# Substitutions in a minibinder against a Metallosphaera DUF3211 protein

The target is a DUF3211 domain-containing protein from Metallosphaera.

Target sequence: MERSITITTTYDKRSLISILSDPTFVLPRLFPPIKSVSRGENSFDGEGRFMTTKFHMHGTVIVRDDIVYGFYLSAGGSQGNGRLIFTFNNNEINLKLEYQGKMEKLSGLFFIDRWFSDFASKLNEEIKAEVIKRRL

Starting binder sequence: MLEEILRLAREARRVRSFDPARSRRLLDEAGRLAARYDEENETDFKLGLEASRGVDIKLDPVIGVLERQLAKVIAAAQ

A model of the two together, with the target as the first chain:
């Protein structure tokens, strides 16, 4: 499964990378079923639930010219893995999700287009707040 | 409590095409009830109802899960 969306932005790449490489900012905003995120130096663990399903996400964030979240997802014996990729070109952010694994226990995946659209529509306002908060 | 949440969601589905404002109000009420259910049952039906609020998003997935959960509760009581 692949999904992508392009977001127009006026923020500089340094600020975008600083904010978008933070799993505690990105994951609950992009995926509302994720209820909490803890992070280490280059890793993260997310806990979530959606309707009757509880799940755990574990992954890493690698920052180069792009940002790559590599993750593993488990829910009730079903397992999957994927990547969440932010690419920056001029005044655009491209967000791409690649996912592989069983989907029957992951009913939230049916709402990905809605959650990507919601994330994209709010992103510039939320980045504005984070730039101020983080003094970027 | 599931019975009333399901009733509201089904009515919201029924009226969505010709009374979308009422459909949204019904889903908001269903969401408030679902928040109470979710707290006691470690579910998140509130989010499922919120995710289904858009007129272009089908209510059948969230209604189906509600129906299965209700059937499970009824079976466990017997």

All structures and changes in binding described here are computed predictions, untested by experiment.

## 1. T to E at position 43

The binder's loop residue T43 rests against target M51 and T52 and makes a backbone hydrogen bond to target R49. With glutamate here, predicted affinity decreases sharply. No reliable binding pose emerges, perhaps because a long, charged side chain fits poorly in the space threonine occupies.

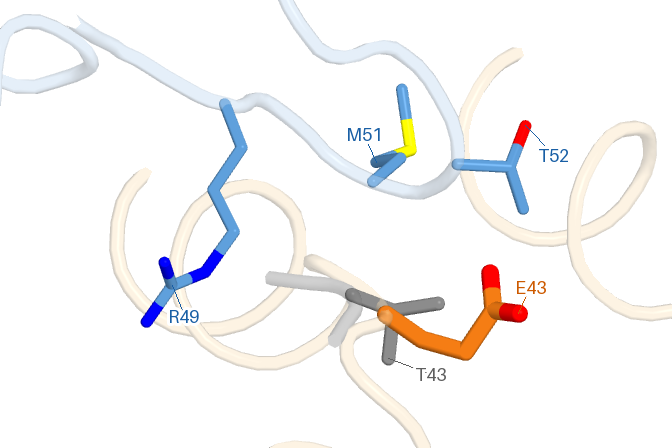
T to E at position 43, overlaid on the earlier pose, with the old side chain gray, the new one orange and target R49, M51 and T52 blue. Dashes in these pictures mark polar contacts in a single prediction; the text counts only contacts that most of the models share.

## 2. G to D at position 54

G54, in a binder loop, only grazes target R114. Predicted affinity is essentially unchanged, and the starting design remains the incumbent. The aspartate forms a salt bridge with R114, but binder A51 loses its backbone hydrogen bond to that arginine, so the effects may cancel.

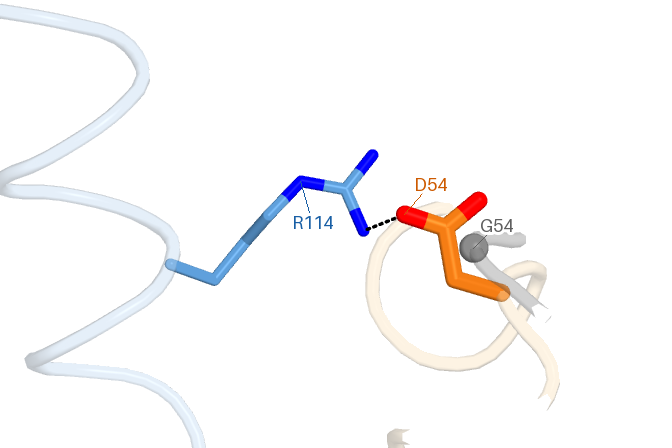
G to D at position 54, with target R114.

## 3. G to L at position 48 and A to V at position 51

In the binder's third helix, G48 brushes target F50 and M51, while A51 lies against target F111 and hydrogen-bonds to R114. The pair brings a large decrease in predicted affinity, and the pose becomes uncertain. Added bulk may hold the helix off the target, though either substitution could be responsible.

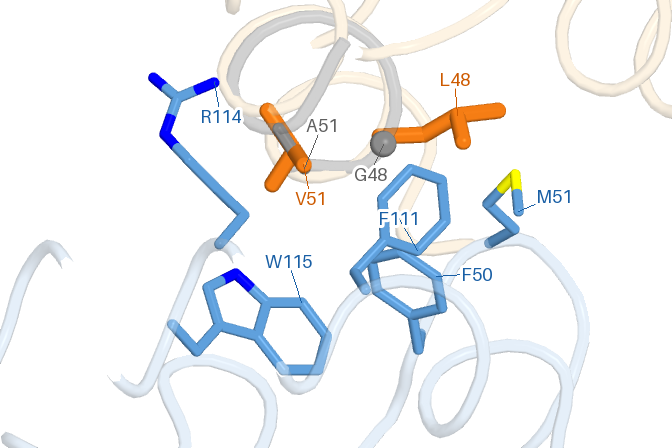
G to L at position 48 and A to V at position 51, overlaid on the earlier pose beside target F50, M51, F111, R114 and W115.

## 4. K to Y at position 58

K58, in the binder's fourth helix, has no lasting contact with the target. Predicted affinity increases, and this variant becomes the incumbent. Y58 settles against target F110, F111 and R114. Binder L47 and A51 also reach target W115, although binder I57 leaves F111. The ring probably covers aromatic surface that lysine leaves exposed.

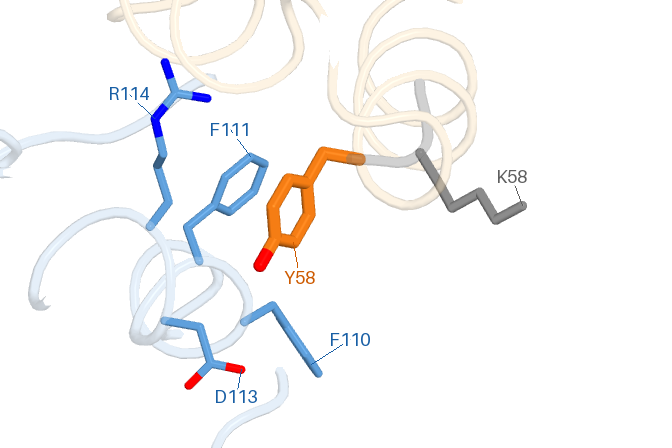
K to Y at position 58, with target F110, F111, D113 and R114.

## 5. A to V at position 9

A9 sits in the binder's first helix, away from the interface. Predicted affinity holds about level, so alanine stays. Valine does not reach the target either. Elsewhere, binder R53 gains a salt bridge to target D118 but presses against the like-charged R114, and binder L47 loses target W115, with no evident net effect.

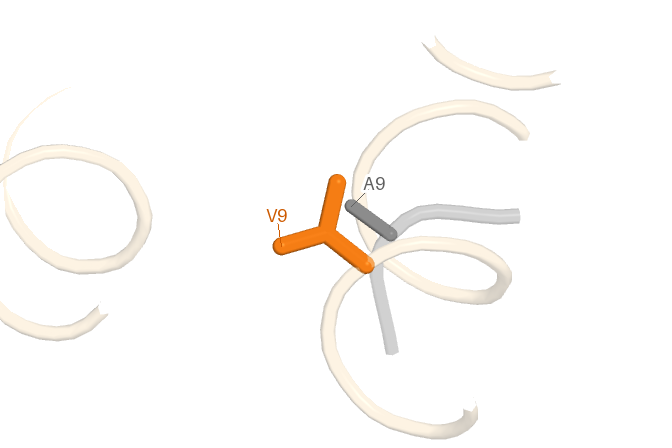
A to V at position 9, with no target residue near enough to draw.

## 6. T to E at position 43 and R to D at position 53

Binder T43 contacts target R49, M51 and T52, while the binder's loop residue R53 just skims target R114. Predicted affinity decreases steeply, and the binder has no dependable placement. Glutamate at 43 does the same alone in variant 1, so little can be inferred about position 53.

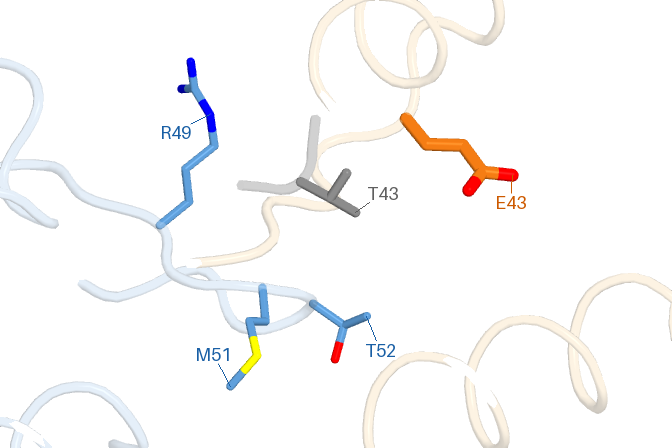
T to E at position 43, overlaid on the earlier pose beside target R49, M51 and T52.

## 7. V to A at position 62

V62, in the binder's fourth helix, leans on target M51. Trimming it decreases predicted affinity greatly and leaves the pose unresolved. Several binder side chains surround that methionine, and removing two methyl groups likely opens a gap in the enclosure.

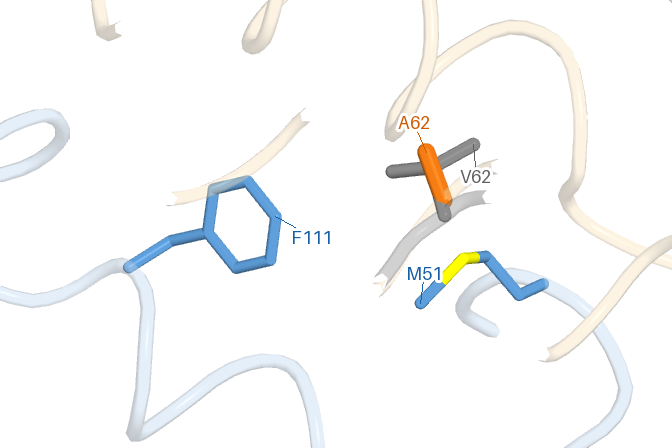
V to A at position 62, overlaid on the earlier pose beside target M51 and F111.

## 8. E to G at position 42 and T to R at position 43

The binder's loop residue E42 forms a salt bridge with target K54, and its neighbor T43 meets target R49, M51 and T52. A large decrease in predicted affinity follows, with no trustworthy pose. Arginine, like glutamate, may be too long and charged for position 43, but glycine could also loosen the loop.

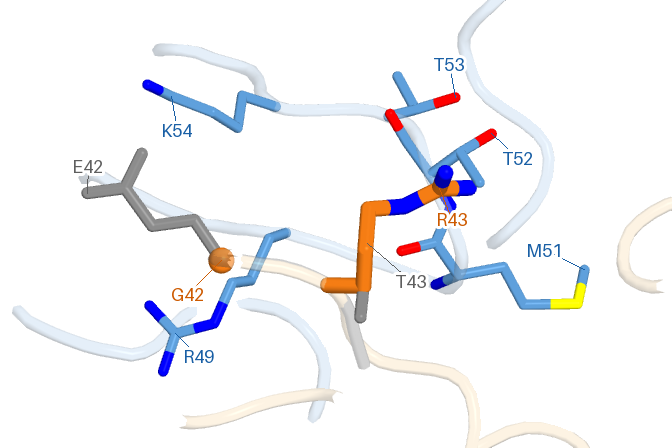
E to G at position 42 and T to R at position 43, overlaid on the earlier pose beside target R49, M51, T52 and K54.

## 9. E to A at position 42

This substitution removes the binder carboxylate that pairs with target K54. Predicted affinity scarcely moves, and the incumbent stands. A42 only brushes target R49 and K54, while binder R53 gains a backbone hydrogen bond to target R114. The salt bridge appears dispensable, as surface charge pairs often are.

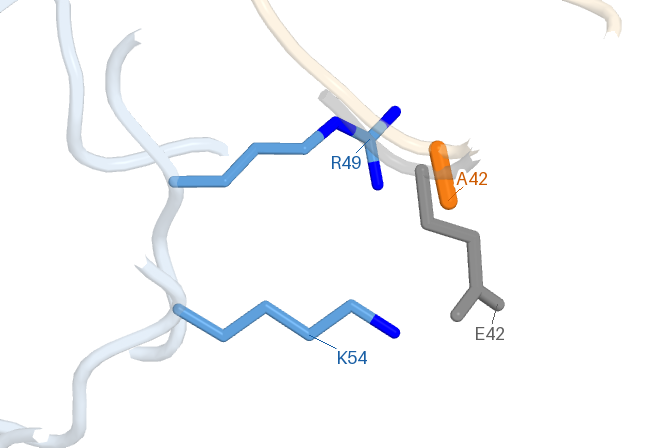
E to A at position 42, with target R49 and K54.

## 10. D to Y at position 44 and F to M at position 45

Binder D44, in the loop, forms a salt bridge with target K35, touches R49 and shares a backbone-to-backbone hydrogen bond with M51. Binder F45, in the third helix, covers target M51 and T52. Predicted affinity decreases markedly, and no convincing pose is found. Losing the charge pair, the ring at 45 or both could explain this.

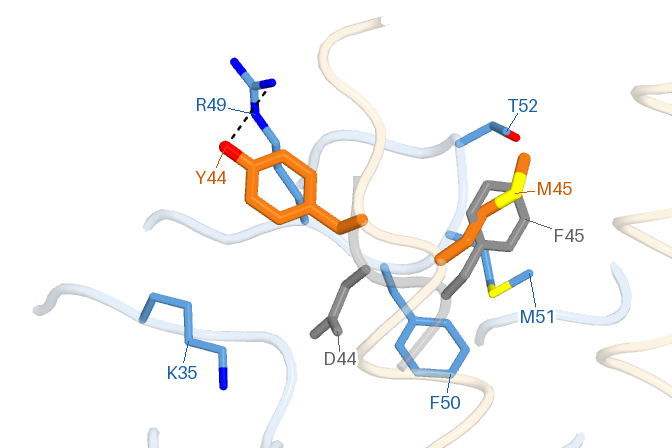
D to Y at position 44 and F to M at position 45, with target K35, R49, F50, M51 and T52.

## 11. D to E at position 44 and F to R at position 45

Again the substitutions replace the binder's partner for target K35 and its ring over target M51 and T52. The variant shows a steep decrease in predicted affinity and an uncertain pose. Keeping the negative charge is evidently insufficient: arginine may suit the methionine poorly, or glutamate may be too long.

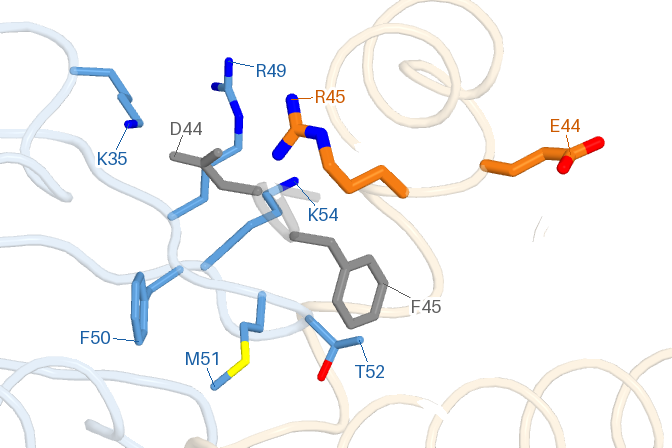
D to E at position 44 and F to R at position 45, overlaid on the earlier pose beside target K35, R49, M51 and T52.

## 12. L to E at position 47

L47, in the binder's third helix, nestles among target P32, P33, F50 and W115. Predicted affinity decreases heavily, and the complex cannot be modelled reliably. A carboxylate in this largely nonpolar pocket would probably shed water without adequate compensation.

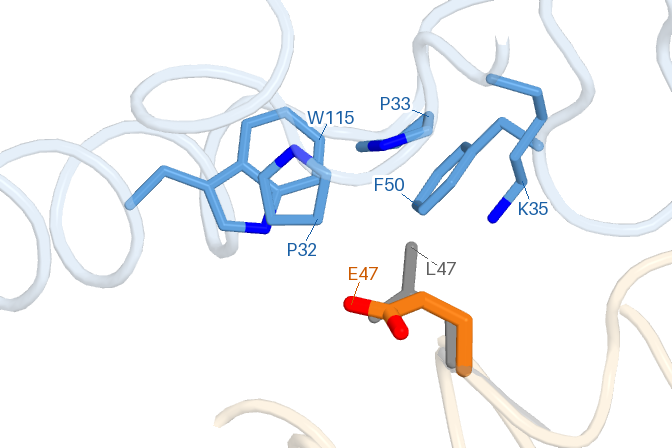
L to E at position 47, with target P32, P33, K35, F50 and W115.

## 13. E to A at position 42 and P to F at position 61

Binder E42 pairs with target K54, while P61, in the binder's fourth helix, makes no consistent target contact. Predicted affinity increases greatly, and both substitutions join Y58 in the new incumbent.

F61 fits against target M51, K105, F110 and F111, whereas A42 only grazes target R49 and K54. Binder R53 gains a backbone hydrogen bond to target R114, and binder T43 loses its bond to target R49. Since A42 alone is neutral in variant 9, the gain most likely comes from F61, whose ring links the methionine site to the aromatic patch.

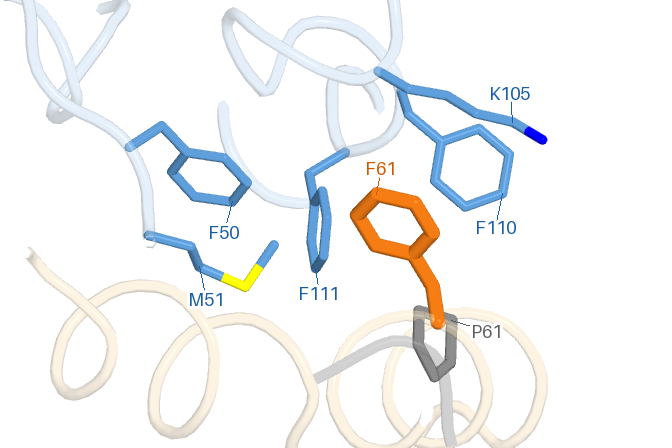
P to F at position 61, with target F50, M51, K105, F110 and F111.

## 14. L to E at position 47

In the new incumbent, binder L47 still lies among target P32, P33, F50 and W115. Once more, predicted affinity decreases sharply. This time a pose persists: E47 keeps P32, P33 and F50 but loses W115, and binder F61 loses target K105. New contacts from binder D44 to target F50 and binder E50 to target R114 apparently cannot offset the cost of burying a charge.

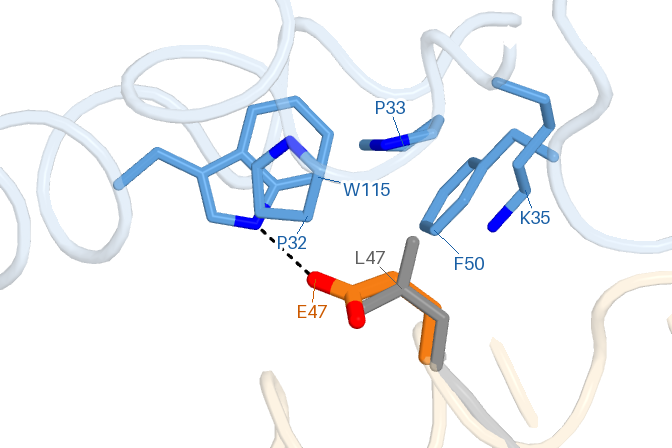
L to E at position 47, beside target P32, P33, K35, F50 and W115.

## 15. D to I at position 44

Binder D44, which engages target K35, R49 and the backbone of M51, now changes alone. The result is a large decrease in predicted affinity, without a settled pose. Isoleucine cannot form the salt bridge, and its branching may disturb the backbone pairing.

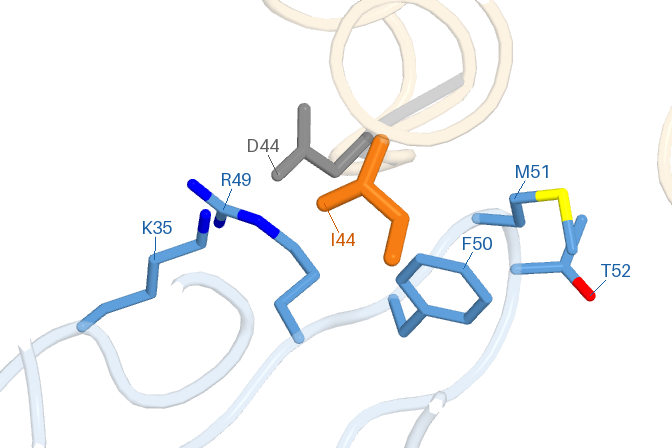
D to I at position 44, overlaid on the earlier pose beside target K35, R49, F50, M51 and T52.

## 16. F to Y at position 61

Binder F61 touches target M51, K105, F110 and F111. Adding a hydroxyl leaves predicted affinity about the same, and phenylalanine is retained. Tyrosine makes the same contacts, suggesting that the shared ring is what matters.

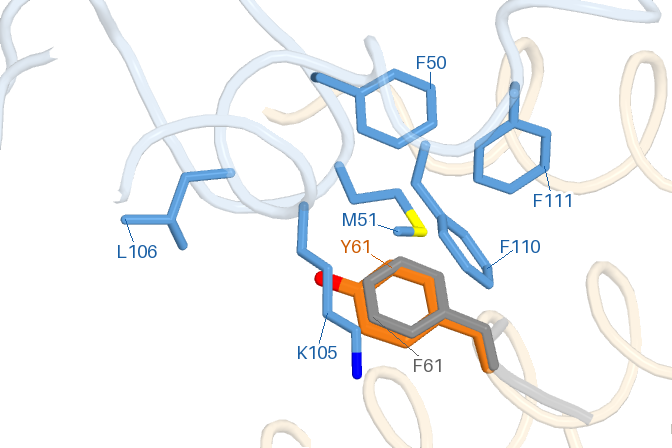
F to Y at position 61, with target M51, K105, L106, F110 and F111.

## 17. Y to M at position 58

In the incumbent, binder Y58 lies against target F110 and F111. With methionine, predicted affinity decreases greatly. M58 still touches both phenylalanines, but binder L47 and A51 lose target W115, and binder F61 loses target K105. The broad, rigid ring may seat the surrounding interface in a way that flexible methionine and lysine cannot.

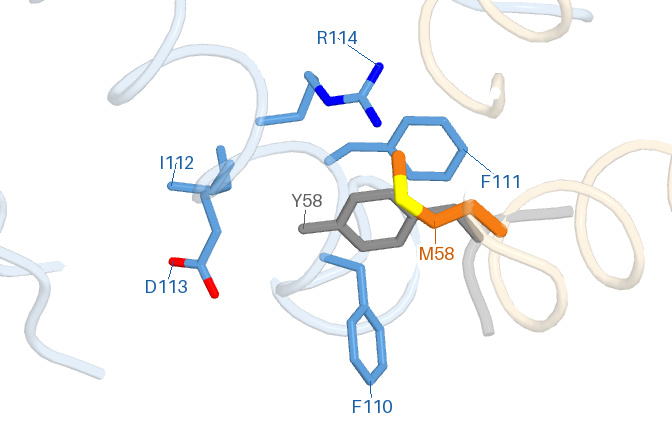
Y to M at position 58, with target F110, F111, I112, D113 and R114.

## The final design and what this target wants

The best design is variant 13, whose predicted affinity is far above that of the start. It carries E to A at position 42, K to Y at position 58 and P to F at position 61.

Final binder sequence: MLEEILRLAREARRVRSFDPARSRRLLDEAGRLAARYDEENATDFKLGLEASRGVDIYLDFVIGVLERQLAKVIAAAQ

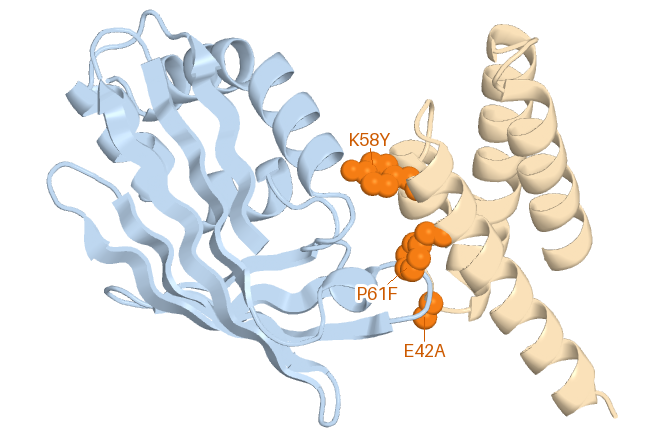
The final complex, with the target pale blue, the binder pale orange and side chains that differ from the start as orange spheres.

The predictions favor continuous nonpolar coverage of target M51, F110, F111 and W115. On the binder, that means tyrosine at 58, phenylalanine or tyrosine at 61, valine rather than alanine at 62, and leucine at 47 in the pocket by the target's prolines. They also favor keeping the binder's T43 and D44, a compact residue beside target M51 and T52 followed by an aspartate facing target K35. Retaining binder F45 and the small G48 and A51 looks prudent, though these are changed only in pairs.

Charge pairs at binder positions 42 and 54 offer little predicted benefit. The substitutions to avoid are those that put a long, charged side chain at 43, bury a charge at 47, replace the aspartate at 44, or give up the ring at 58 or the bulk at 62.